How does a binder grip a surface where greasy side chains lie beside charged ones? It has to cover the first kind without stranding the second away from water. That is the problem posed by this site, a patch of helices and loops on a HipA-like protein from Saprospira grandis.

The target: MRKATVLFKGEEAADIWQEKDGSFGFRYRDAWFADPLRPSIIFRMPKSQQEYRSEHLFAYFFSILPEGGFRKRLCRDLKIDEDDDFGLLLRLAVEDATGAITLKDVEDV

The starting binder, a nanobody: EVQLVESGGGLVQAGESLRLSCAASGSSVSFGNAGWYRQPPGKQREGVAAIFIAFLIMYAESVKGRFAISKANAKNTVYLQMNSLRPEDTAVYYCKVTADGRDYWGQGTQVTVSS

This is the structural model for those sequences.
């Protein structure tokens, strides 16, 4: 299982992970979920539901990854399987922790 | 909703420079990724330069060392500085940004490089 904490503007808002079977989870932290003043940090995964599951990487996270020739070259240079969306996401997020949504505390359990 | 306005295209001679601008407007304009793509006549659209996840900058091999992408966060504007232009750089250039899980494209600006 590979796992990371999702930060919104530097605050811990959610967890994202990949199960051993390759499926994905996203869960708002309890404090973030319960606080009505804290926003849904991702438009298509609102706080109307605390936890989301998918066979594929959630669209928001997939959409911020490089694509096409850029992706092919980057994955070659980083020695990441081009089809490993989550591995690429974790590598990029750990190296460049700026912007509204960032990842930290990357674990490979 | 994000709207993109591209400018800076035109007709130039080989060896000259152009600077493209892409100004983004809308309520919450905090980009994930930003980039420039081009479609040469009769060819598929191809990536030229991009900024991914704040700091990662990538270029197509054919423009590396000649083109420079930059971003002015205070103006929500992405630039492409194109130096040492060649006839093969002739294309419609498109700005693309990713915001809130969606891709947005500009309308395109024509760049024509004559020999």

Residues are numbered sequentially along each chain, not by an antibody scheme. All structures and binding effects here are computed, and would need confirming by experiment.

## Round 1: position 96

How does K96L rank against the starting design? The original is predicted to bind more strongly. The binder's Lys96, in CDR3, forms a salt bridge with the target's Glu67. The variant cannot be placed reliably, plausibly because leucine offers that charge no partner.

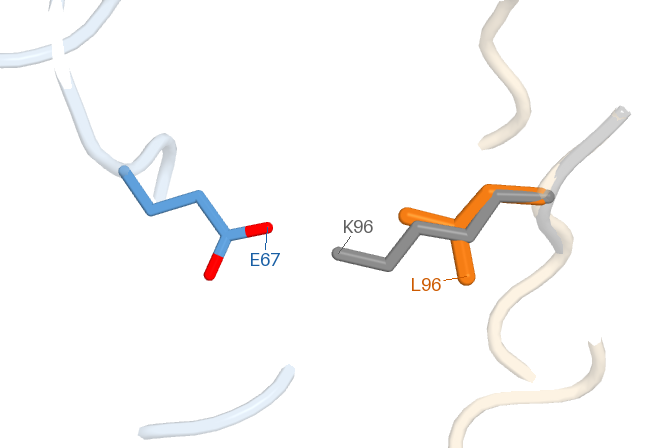
K96L laid onto the earlier pose near Glu67, with the old side chain gray, the new one orange and target residues blue. Dashes in these pictures mark polar contacts in a single prediction; only those that persist from model to model count as bonds in the text.

## Round 2: position 59

Does binding get better or worse with Y59R? Worse, the prediction says. Tyr59, in CDR2, hydrogen-bonds through its backbone to the target's Arg73. Arginine could do that too, so with the variant's pose uncertain, the contacts leave the loss unexplained.

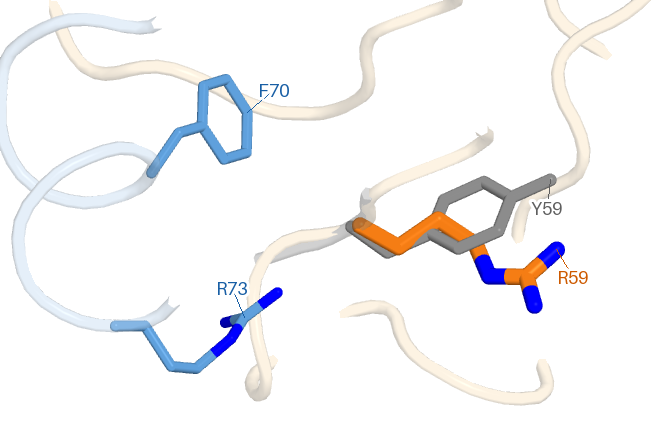
Y59R laid onto the earlier pose, near the target's Phe70 and Arg73.

## Round 3: positions 55 and 100

Is F55L/D100M an upgrade? No, a predicted downgrade. In CDR2, Phe55 only grazes the target's Asp96 and Thr98, while CDR3's Asp100 rests against the target's Phe43. No dependable pose emerges, and neither mutation can be singled out.

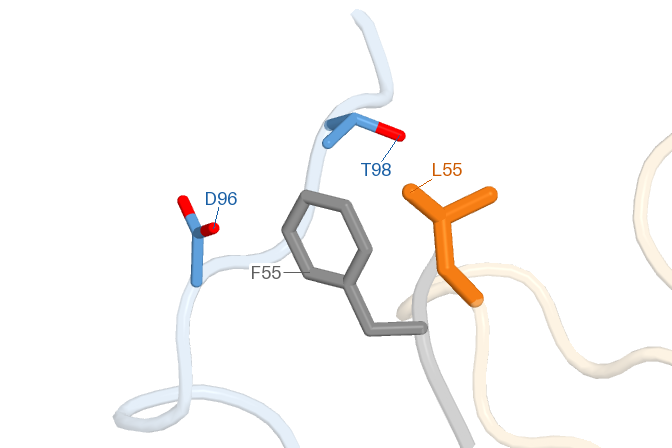
F55L beside the target's Asp96 and Thr98.

## Round 4: positions 59 and 100

Does Y59M/D100N improve the fit? No, modelled binding worsens. The original residues touch the target's Arg73 and Phe43, but the variant's placement is unclear. Losing the aromatic ring, the negative charge or both could matter.

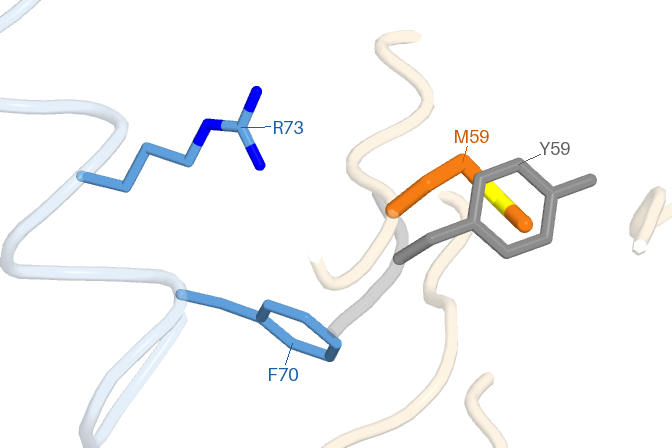
Y59M near the target's Phe70 and Arg73.

## Round 5: positions 33 and 98

Before we order N33W/T98L, does it hurt binding? Yes, binding is expected to suffer. CDR1's Asn33 lies against the target's Ile64 and hydrogen-bonds to its backbone, and CDR3's Thr98 touches the target's Ser63. Bulkier, greasier replacements may not fit, though no trustworthy pose shows this.

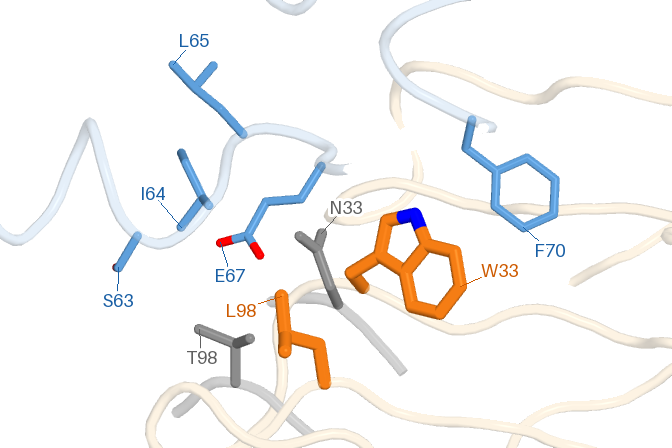
N33W/T98L with the target's Ser63, Ile64 and Glu67.

## Round 6: position 55

Which way does F55R shift affinity? Upward, in the prediction, so it becomes the running best. Phe55 hardly reaches the target, and Arg55 holds no lasting contact either, but the binder's Ile53 now meets the target's Ala93. The benefit may be indirect, through how CDR2 settles.

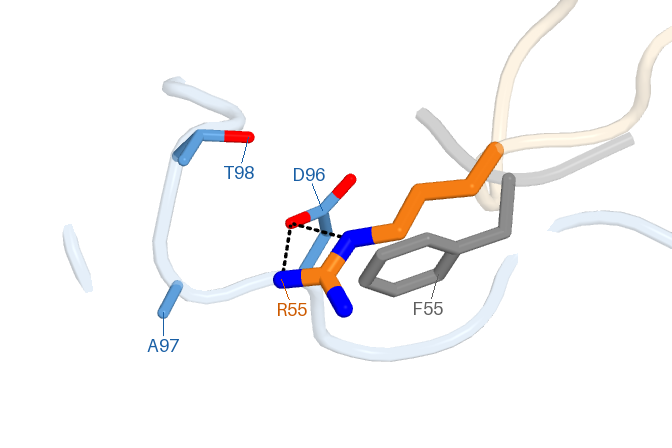
F55R near the target's Asp96, Ala97 and Thr98.

## Round 7: positions 54 and 56

Which binds more strongly, A54R/L56M or the running best? The running best, by computation. In CDR2, Ala54 only brushes the target's Leu92, whereas Arg54 presses on it and hydrogen-bonds to the target's Arg91 backbone. Met56 keeps Leu56's contact with the target's Leu74 and adds Leu92. The contacts do not explain the loss, and more of them need not mean a better design.

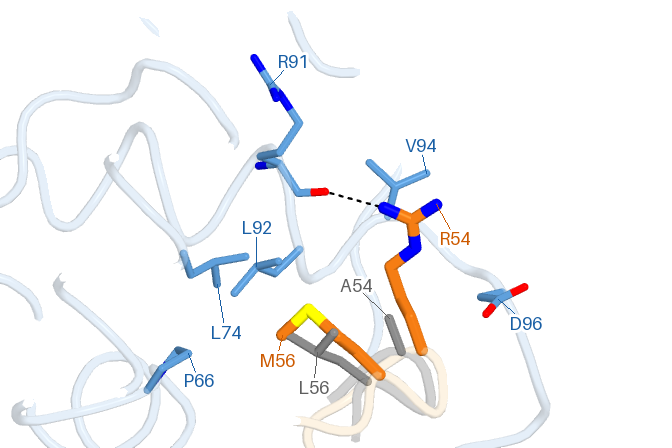
A54R/L56M with the target's Leu74, Arg91 and Leu92.

## Round 8: position 100

Is binding better or worse with D100Y? Worse, according to the model. In the running best, Asp100 touches the target's Phe43 and hydrogen-bonds to its backbone. Tyrosine sustains neither contact, suggesting that a short hydrogen-bond acceptor suits this loop better than a large ring.

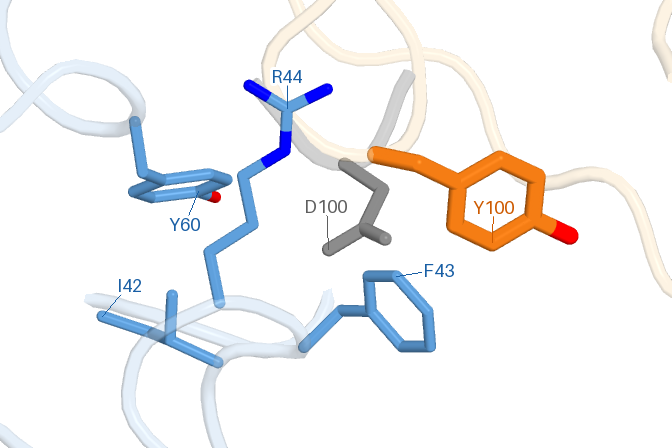
D100Y near the target's Phe43 and Arg44.

## Round 9: position 32

Is G32T an upgrade over the running best? Yes, a predicted upgrade, and it carries forward. Gly32, in CDR1, has no side chain and no stable hold on the target. Threonine reaches the target's Ile64, probably covering more of that hydrophobic surface.

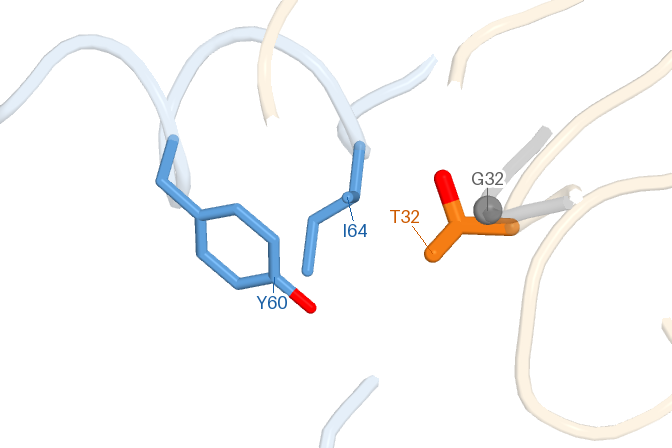
G32T with the target's Tyr60 and Ile64.

## Round 10: positions 53 and 55

Does I53L/R55Y improve complementarity? Yes, computed binding improves, and both mutations stay. Leu53 touches the target's Ile64, Leu92 and Ala93, as Ile53 does. Where Arg55 merely skims the target, Tyr55 lies against its Ala97 and hydrogen-bonds to its Leu92 backbone. The binder's Leu56 also gains Leu92, while its Met58 loses the target's Arg73. This round alone cannot divide the credit.

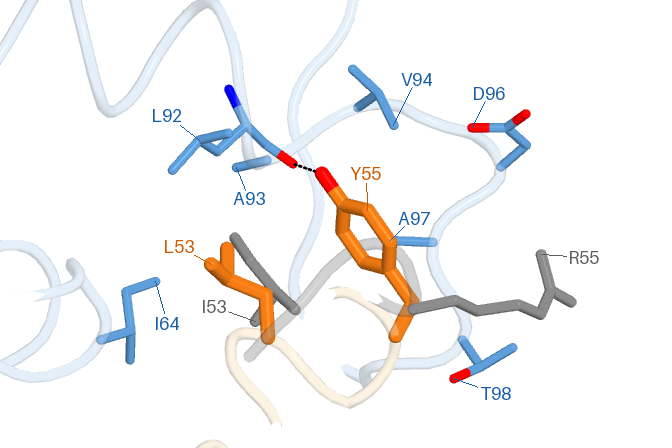
I53L/R55Y with the target's Ile64, Leu92, Ala93 and Ala97.

## Round 11: positions 96 and 98

Would K96Y/T98D hurt binding if we ordered it? Yes, severely, the model says, and it finds no convincing pose. Tyrosine cannot reproduce Lys96's salt bridge to the target's Glu67, and aspartate brings negative charge to where the binder's Thr98 meets the target's Ser63. Either could contribute, though round 1 also points to the lysine.

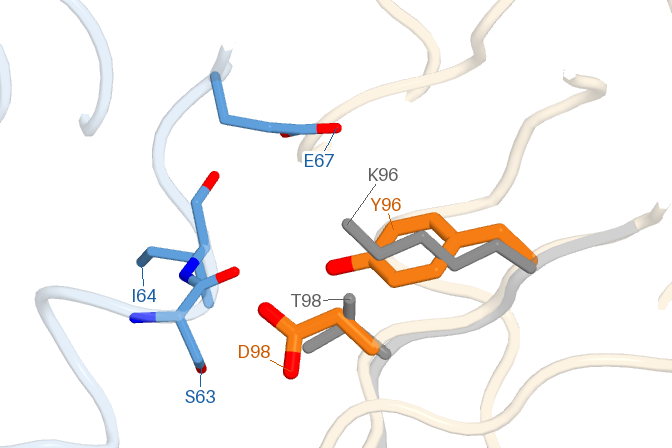
K96Y/T98D laid onto the earlier pose, near the target's Ser63 and Glu67.

## Round 12: position 53

In which direction does L53I move affinity? Sharply downward, by prediction. Isoleucine keeps the target's Ile64 and Leu92 but loses Ala93. The binder's Tyr55 hydrogen bond and Leu56 contact with Leu92 disappear too. Isoleucine branches closer to the backbone than leucine, and with Tyr55 present, that shape seems to unsettle its neighbors.

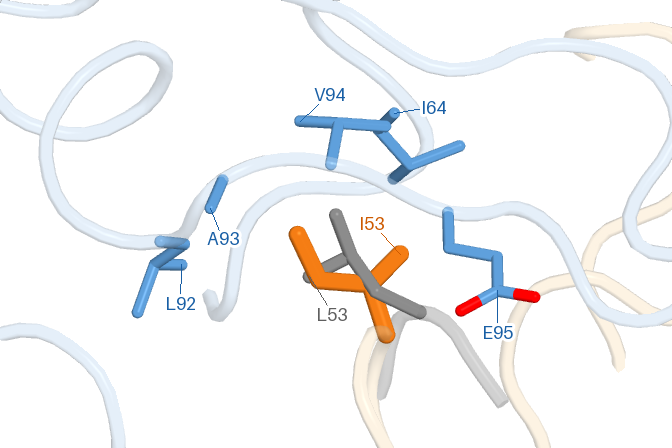
L53I with the target's Ile64, Leu92 and Ala93.

## Round 13: position 52

How does F52L rank against the running best? Its predicted binding is far weaker. CDR2's Phe52 spans the target's Pro66 and Phe70, while leucine reaches only Pro66. The binder also loses Tyr37's hydrogen bond to Glu67 and Leu56's contact with Leu92, and its Asp103 comes near the like-charged Glu67. The ring probably steadies the wider interface.

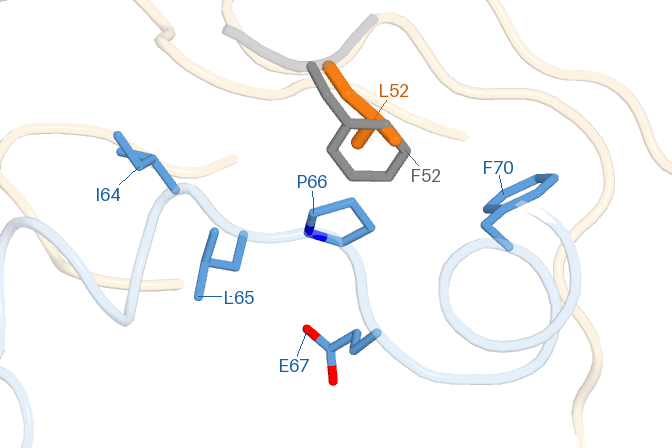
F52L with the target's Pro66, Glu67 and Phe70.

## Round 14: position 102

Does R102M make binding worse or better? Neither, as modelled, so it is not kept. CDR3's Arg102 leans on the target's Arg44 despite their like charges, whereas methionine scarcely touches it. Lost repulsion and lost packing may cancel.

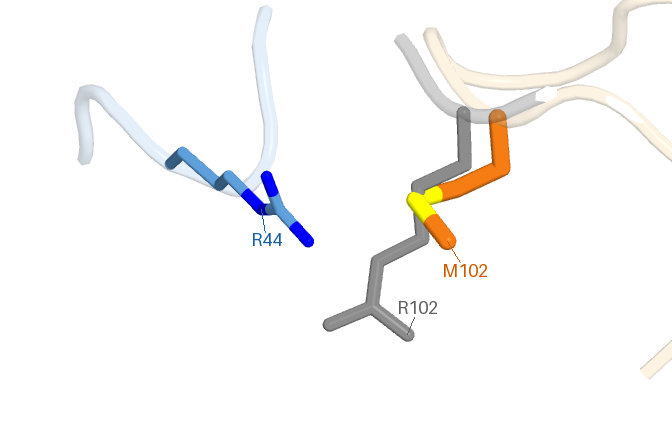
R102M beside the target's Arg44.

## Round 15: position 56

Is L56F an upgrade? No, a large predicted downgrade. Leu56 sits against the target's Leu92, and phenylalanine touches both that and Leu74. The contacts give no reason for the drop, though a rigid ring may fit poorly here.

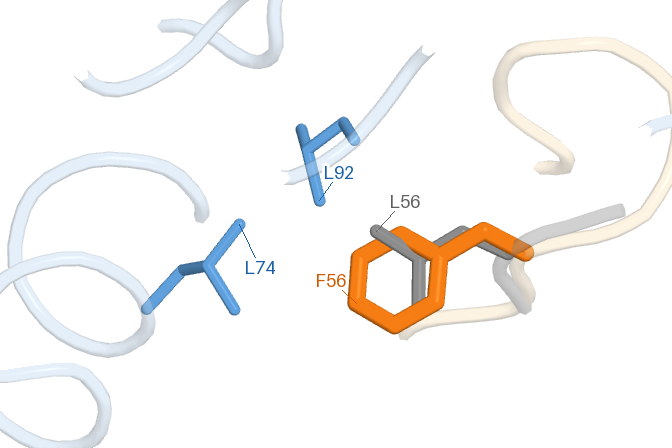
L56F with the target's Leu74 and Leu92.

## Round 16: position 53

Does L53M improve the fit? No, expected binding is about the same, and leucine stays. Methionine preserves the contacts with the target's Ile64, Leu92 and Ala93 and adds Leu65. Like leucine, it is unbranched next to the backbone, which may be why it is tolerated.

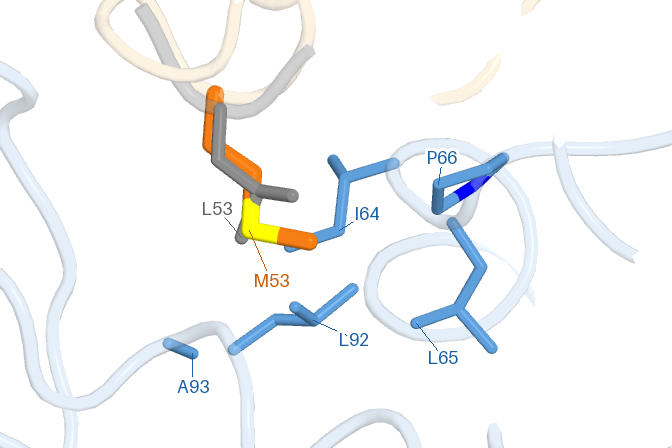
L53M with the target's Ile64, Leu65, Leu92 and Ala93.

## What the target wants

The best design comes from round 10 and carries G32T/I53L/F55Y. It has a confidently modelled interface and is predicted to bind far better than the start.

Its sequence: EVQLVESGGGLVQAGESLRLSCAASGSSVSFTNAGWYRQPPGKQREGVAAIFLAYLIMYAESVKGRFAISKANAKNTVYLQMNSLRPEDTAVYYCKVTADGRDYWGQGTQVTVSS

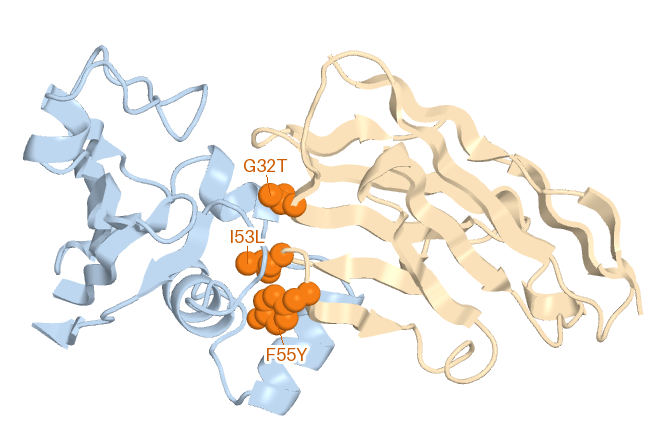
The final complex, target pale blue and binder pale orange, with side chains that differ from the start as orange spheres.

The predictions favor close hydrophobic cover from CDR2: an aromatic Phe52 over the target's Pro66 and Phe70, leucine or methionine at 53 against Ile64, Leu92 and Ala93, and leucine at 56 against Leu92. The binder's Tyr37, Ala50 and Met58 also cover Phe70, though none was varied.

Around this core, they favor the binder's Thr32 on Ile64, Tyr55 bonding to the Leu92 backbone, and a positive Lys96 facing Glu67. Its Tyr59 and Asp100 are worth keeping, as are Asn33 and Thr98, although those two changed only alongside other mutations. Position 102 tolerates methionine.

They disfavor removing the charge at binder position 96, trading the ring at 52 for leucine, placing isoleucine at 53 alongside Tyr55, and adding a ring at 56 or 100. On this target, a side chain's shape appears to matter more than how many residues it touches.